Scientist: The target is an IraD/Gp25-like domain-containing protein, possibly one domain of it, with this sequence: MDDLKDLMDSNTFLGRGWNFPPTLTEDGVEMVTYEQDIEQSLHVLFSTSPGERVNRYEYGCPLRRYAFEPITAETTIRMRNDITRAVTLFEPRILLEEVSFEERVDEGLLLIRLTYTVIRTNNRNNMVYPFYLNEGTNV

The starting design is a 77-residue minibinder: SLREEFRELIEEAEEILERVERSGDDDNSRVRIRARKLRNMIEVLEDVLDEGFSRETMRRLAERMKDAIESVKEALQ

In silico complex, binder last:
């Protein structure tokens, strides 16, 4: 049972997505939708800070605090731990394999690359989450 | 009691993981992937037990733990 999908209000992802031909096989459509739902779920997870609501809702990943910190080995270790914990708690459909970071200094951007296995299908996937650092602000 | 339920689930999970280790299943099996997921969940959930998560969140995590345990059991069959 996927309670996380119910909590996330899956209708924002799936609507009536009839851009595909109606004759597409059910298995093919289901797999694309399932993996897309996972990717969207991860995107929402990383863009949500825990504690945005009073201690009653622990959902999220605490990445915002890093927007104003230098990216160092210590920082990336902490980010990796926070990401791993959040994924383990709130995205049960995947096994996280690797988290890596690529800094785009001229864009004030940290690319967070996830490699994961979709447990139901054994498919290995990846996702890139762009995390914007504080560029040009010192407040 | 919810804390007691979690501890029982962690104990059950550890027992099934010991069974997986003794079976010697190879790398790319469904068993190994599901066991790795379960092991990761144990580590995180042991930390959560003392952090004071809401009852609703804890209940949902307990259901996810149950699903993960069953997932490993199914792969062993």
């Amino acid at each position: 049972m996927d309670d996380l999908k119910d909590l996330m209000d899956s209708n924002t992802f799936l609507g009536r997505g009839w851009n595909f031909p109606p004759t597409l096989t059910e298995d093919g459509v289901e797999m694309v939708t399932y993996e897309q739902d996972i990717e969207q779920s991860l995107h929402v997870l990383f863009s949500t800070s825990p504690g945005e609501r009073v201690n009653r809702y622990e959902y999220g990943c605490p990445l915002r605090r890093y927007a104003f910190e230098p990216i160092t080995a210590e920082t990336t270790i902490r980010m990796r731990n926070d990401i791993t914990r959040a994924v383990t708690l709130f995205e049960p459909r995947i096994l996280l394999e690797e988290v890596s970071f690529e800094e785009r200094v001229d864009e004030g951007l940290l690319l967070i690359r996830l490699t994961y296995t979709v447990i139901r299908t054994n498919n290995r996937n990846n996702m890139v989450y762009p995390f914007y650092l504080n560029e040009g602000t010192n407040v | 009691s919810l804390r007691e339920e979690f501890r029982e689930l962690i104990e059950e999970a550890e027992e099934i993981l010991e069974r997986v280790e003794r079976s010697g299943d190879d790398d790319n099996s469904r068993v190994r992937i599901r066991a790795r997921k379960l092991r990761n969940m144990i580590e995180v959930l042991e930390d959560v037990l003392d952090e004071g998560f809401s009852r609703e969140t804890m209940r949902r995590l307990a259901e996810r733990m149950k699903d993960a345990i069953e997932s490993v059991k199914e792969a062993l069959q």

What does the site look like?

Colleague: It spans a target helix carrying R85, T88 and L89, strands carrying L95, E97, T117 and N122, and loops carrying R56, E58, P92 and I119. The binder meets it with helices 2 and 3 and the loop between them. All the structures and outcomes here are model predictions, untested by experiment.

Scientist: Take each mutant against the incumbent, the best design up to that point. What does N to P at position 40 do?

Colleague: It is predicted to be strongly deleterious. The binder's N40, in helix 2, only grazes target T88 and L95, yet with proline no reliable complex emerges. Proline lacks the backbone NH that a helix needs, so it probably distorts this contact helix.

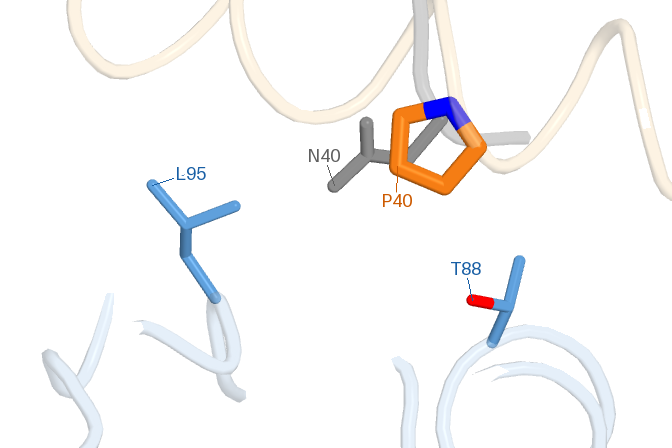
N to P at position 40 near target T88 and L95, with the old side chain gray, the new one orange and target residues blue. Throughout, dashed lines are the polar contacts of just the one model drawn; the text counts only contacts that most of the models share.

Scientist: And R to N at position 64?

Colleague: The modelled interface improves greatly, and this mutant becomes the incumbent. R64, in helix 3, hydrogen-bonds to the backbone of target L89 and rests against P92. Asparagine keeps only the P92 contact, while binder K37 gains one with target I94. The contacts alone don't explain so large a gain; perhaps a short, uncharged side chain fits more easily.

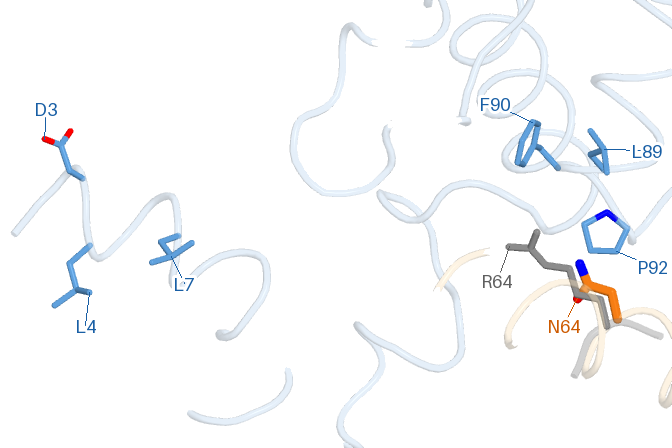
R to N at position 64, with target L89, F90 and P92 among the residues drawn.

Scientist: What about N to Q at position 40?

Colleague: That replacement is predicted to be neutral, so the incumbent stays. The longer amide reaches target L96 as well as T88 and L95, but only brushes them, apparently too lightly to matter.

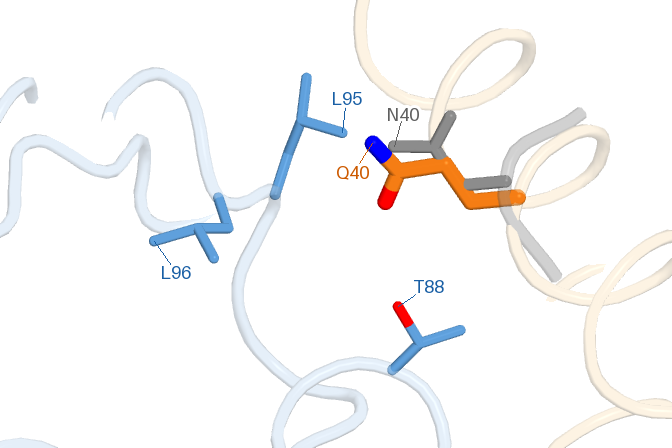
N to Q at position 40 beside target T88, L95 and L96.

Scientist: How does L to E at position 61 fare?

Colleague: The modelled interface deteriorates sharply. L61, in helix 3, lies against target L89, and glutamate leaves no dependable pose. The likely cost is burying a charge where two hydrophobic side chains meet.

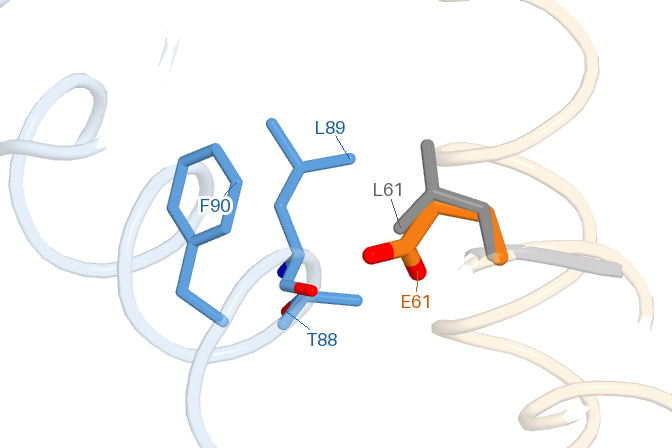
L to E at position 61, overlaid on the earlier design's pose, with target T88, L89 and F90.

Scientist: What happens with K to A at position 37?

Colleague: Predicted binding is about the same, and K37 stays. From helix 2, the lysine contacts target P92, I94 and I119 and hydrogen-bonds to the I94 backbone. Alanine merely skims L95 and I119. Lysine's contacts may be worth little once the cost of confining a flexible, charged chain is paid.

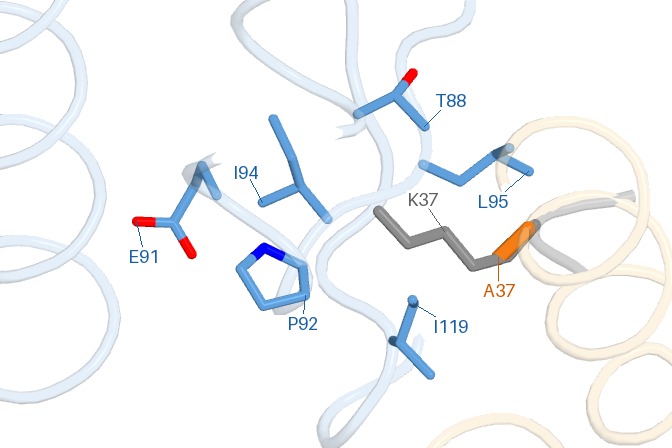
K to A at position 37, with target P92, I94, L95 and I119.

Scientist: And L to I at position 61?

Colleague: It is predicted to be neutral and is not kept. Isoleucine meets target L89 as leucine does, suggesting that hydrophobic character matters more here than exact branching.

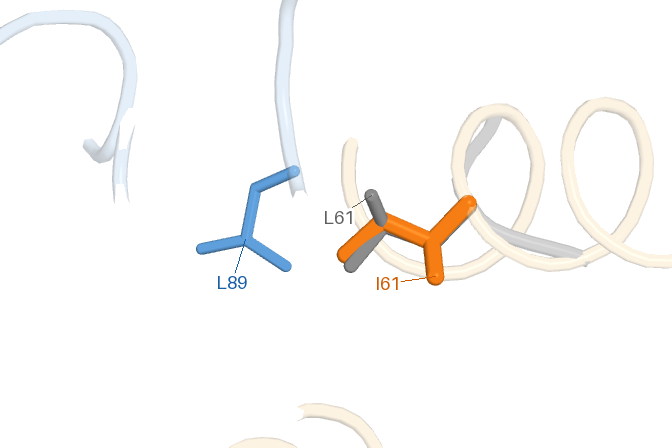
L to I at position 61 beside target L89, with the old binder overlaid on the new pose.

Scientist: What does K to H at position 37 give?

Colleague: This mutant is predicted to bind more tightly and becomes the incumbent, with N64 retained. The hydrogen bond moves from the backbone of target I94 to that of P92, and the ring sits against L95 and I119. Histidine plausibly suits this spot because one compact, mostly uncharged ring can serve both a polar backbone and hydrophobic neighbours.

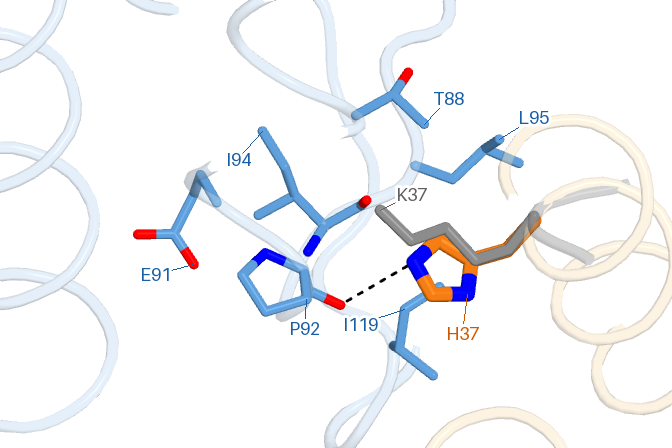
K to H at position 37, with target P92, I94, L95 and I119.

Scientist: How about I to T at position 33?

Colleague: The modelled interface holds level, so I33 remains. This helix 2 residue touches target L95 and T117. Threonine keeps both and adds a hydrogen bond to N122, which may just offset its smaller hydrophobic surface.

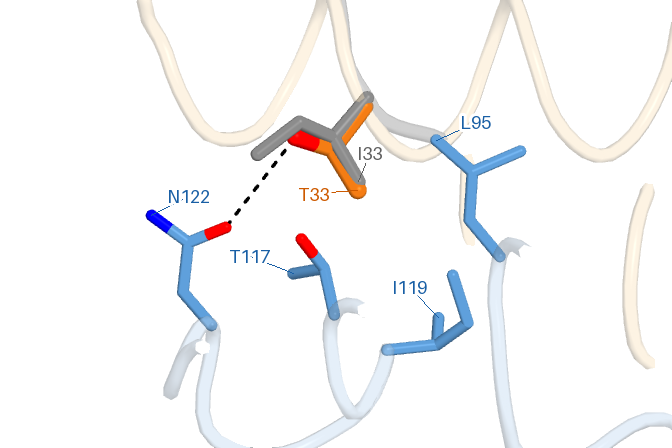
I to T at position 33, with target L95, T117, I119 and N122.

Scientist: What of F to E at position 53?

Colleague: Weaker binding is predicted. F53, in the binder's loop, lies against target E58 and L89, whereas glutamate forms a salt bridge with R85. Binder V44 and V48 lose L89, and S54 loses its backbone hydrogen bond to E58. Binder M41 picks up T88, and T57 and R60 pick up L89, but the rearranged interface apparently cannot make up for the missing ring.

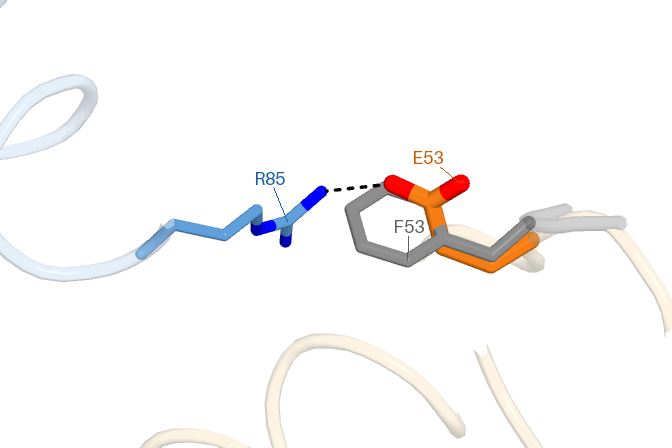
F to E at position 53 near target R85, with the old binder overlaid on the new pose.

Scientist: And V to L at position 48?

Colleague: It is predicted to be deleterious. Both side chains reach target L89 from helix 2, so the contacts offer no clear reason. Leucine may be too long for the space shared by the binder residues around L89.

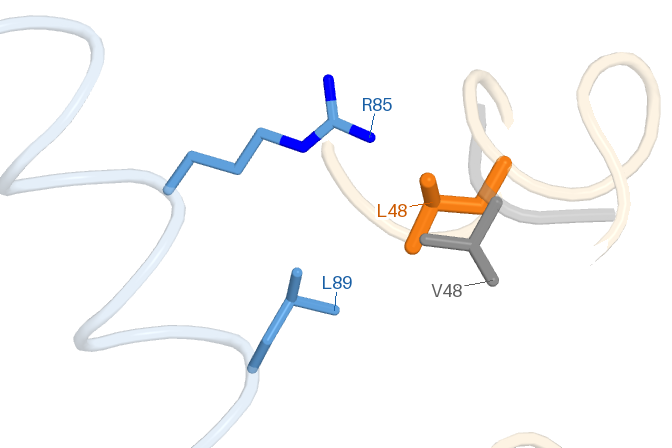
V to L at position 48, with target R85 and L89.

Scientist: What does N to I at position 40 do?

Colleague: The prediction hardly moves, and N40 stays. Isoleucine grazes target T88 and L95 just as asparagine does. With glutamine also neutral, the position seems tolerant as long as the helix is preserved.

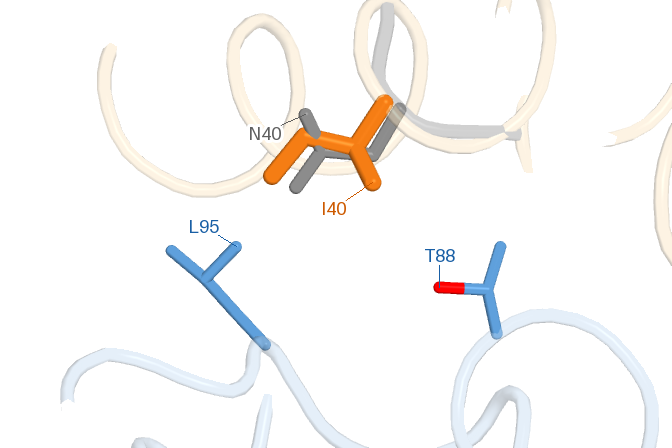
N to I at position 40 beside target T88 and L95.

Scientist: What about N to R at position 64, now that H37 is present?

Colleague: The modelled interface deteriorates. Arginine keeps the contact with target P92 and regains the hydrogen bond to the L89 backbone, but lies close to the positive R56. Binder H37 also loses L95, and R60 loses R56. Charge repulsion could outweigh the hydrogen bond, which would also help explain the earlier gain from asparagine.

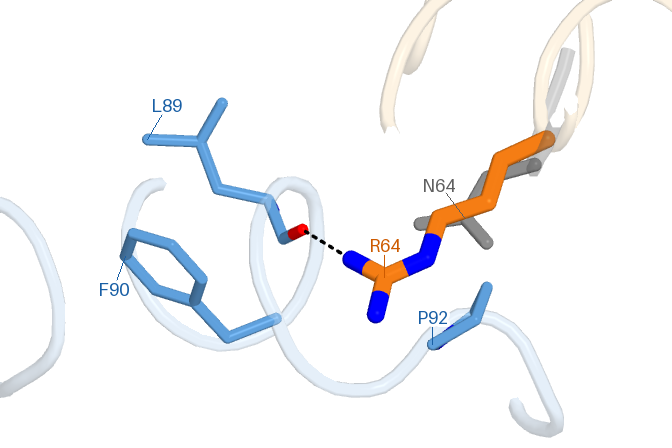
N to R at position 64, with target L89, F90 and P92.

Scientist: And H to I at position 37?

Colleague: That is predicted to be severely deleterious. Histidine bonds to the backbone of target P92 and contacts L95 and I119, while isoleucine yields no trustworthy complex. Losing a hydrogen bond is unlikely to be the whole cause, since alanine matches lysine without one. Branched, nonpolar bulk may fit badly against the target backbone.

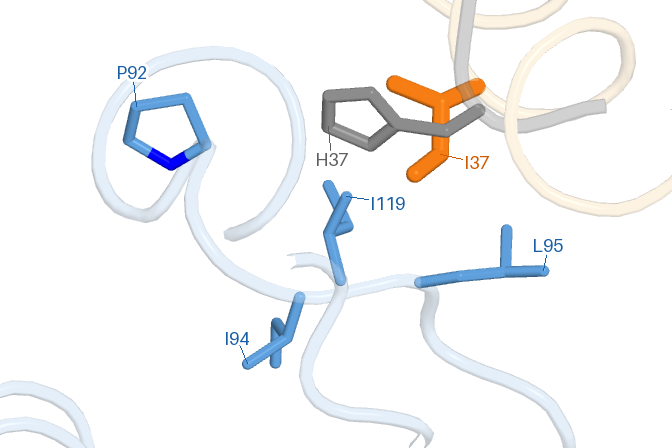
H to I at position 37, with target P92, I94, L95 and I119.

Scientist: How does F to A at position 53 compare?

Colleague: This mutant is predicted to bind more weakly. Alanine gives up target L89 and only brushes E58, and binder T57 no longer nestles against E58. A methyl group seems too small to stand in for the ring.

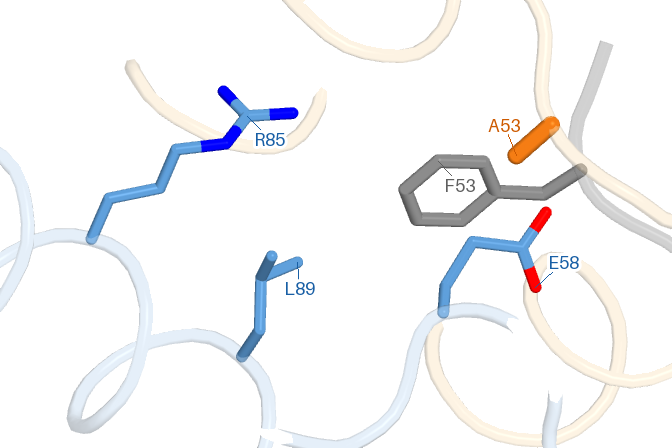
F to A at position 53, with target E58, R85 and L89.

Scientist: What comes of V to Y at position 44?

Colleague: The replacement is predicted to be deleterious. V44, in helix 2, sits against target T88 and L89. Tyrosine contacts T84, R85 and T88 but leaves L89. The ring probably has to point elsewhere for room, trading a snug hydrophobic contact for more polar surface.

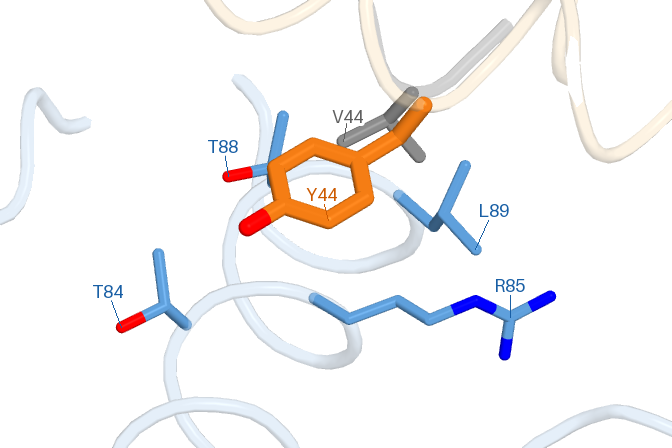
V to Y at position 44, with target T84, R85, T88 and L89.

Scientist: And I to L at position 33?

Colleague: It comes out neutral in the prediction and is not adopted. Leucine keeps target L95 and T117 and adds I119 and N122. However, binder S29 loses its hydrogen bond to N122 and F53 loses L89, so gains and losses may cancel.

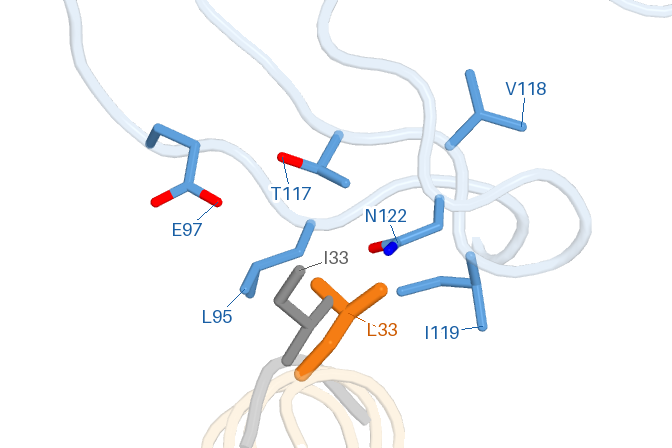
I to L at position 33, with target L95, T117, I119 and N122.

Scientist: What about S to L at position 71?

Colleague: The modelled interface is essentially unchanged, and S71 stays. Either residue makes only glancing contact with target I119 from helix 3. The position is probably too peripheral for added hydrophobic surface to help.

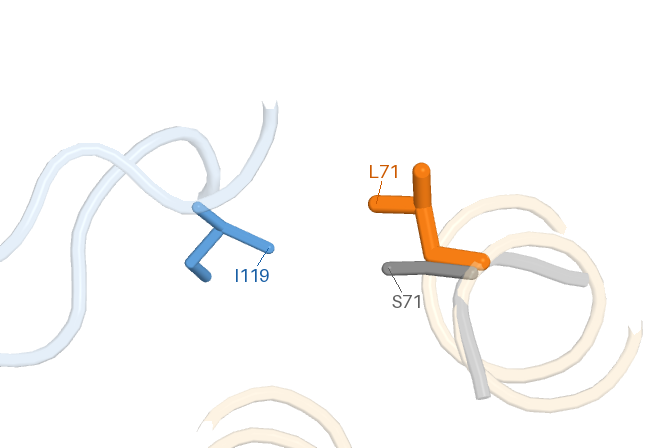
S to L at position 71 near target I119.

Scientist: And F to G at position 53?

Colleague: Much weaker binding is predicted. The ring's contacts with target E58 and L89 vanish, and glycine makes no lasting contact of its own. Binder V44 and V48 lose L89, and S54 loses its backbone bond to E58, although N64 gains a hydrogen bond to the T88 backbone. Glycine likely loosens the loop as well as removing the ring, which could explain why it does worse than alanine or glutamate.

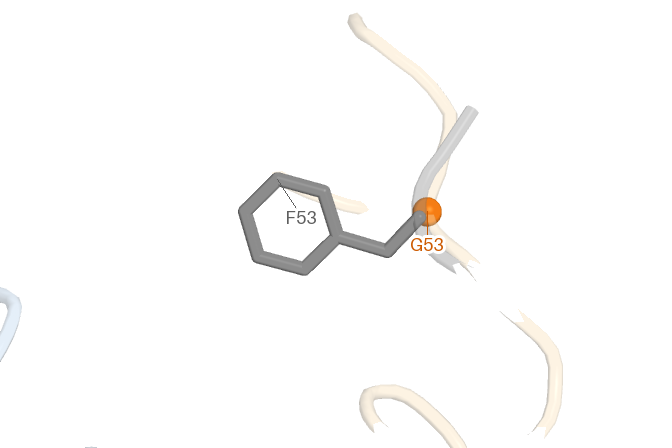
F to G at position 53, with the old binder overlaid on the new pose and no target residue close enough to be drawn.

Scientist: Which design is best overall?

Colleague: The one carrying R to N at position 64 and K to H at position 37. It is predicted to bind much more tightly than the start, with a confidently modelled interface. Its sequence is: SLREEFRELIEEAEEILERVERSGDDDNSRVRIRARHLRNMIEVLEDVLDEGFSRETMRRLAENMKDAIESVKEALQ

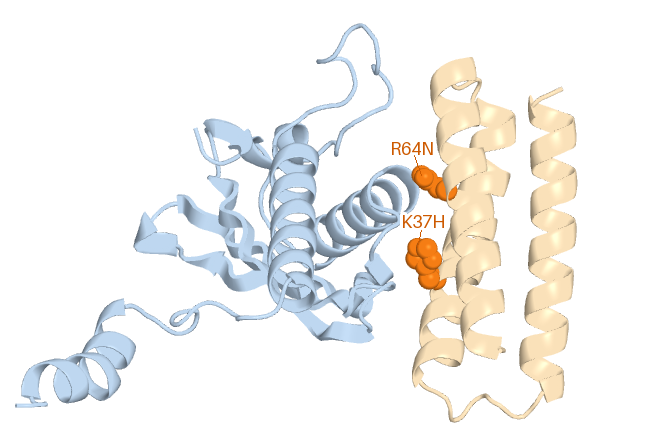
The final complex, with the target pale blue, the binder pale orange and the side chains that differ from the start as orange spheres.

Scientist: So what does this target want from a binder?

Colleague: The predictions favor a hydrophobic cluster around target L89: compact valines at binder positions 44 and 48, phenylalanine at 53, and leucine or isoleucine at 61. Near target P92, they favor histidine at 37, for its apparent mix of backbone bonding and hydrophobic contact, and a short, uncharged asparagine at 64.

Around these, binder R36 and E51 form salt bridges with target E97 and R85, and S54 and T57 hydrogen-bond to E58, though no mutant tests those positions. Positions 33, 40 and 71 allow some variation without predicted gain.

The predictions disfavor proline at 40, isoleucine at 37, extra bulk at 44 or 48, losing the ring at 53, glutamate at 61, and arginine at 64, even where a replacement brings a new hydrogen bond or salt bridge.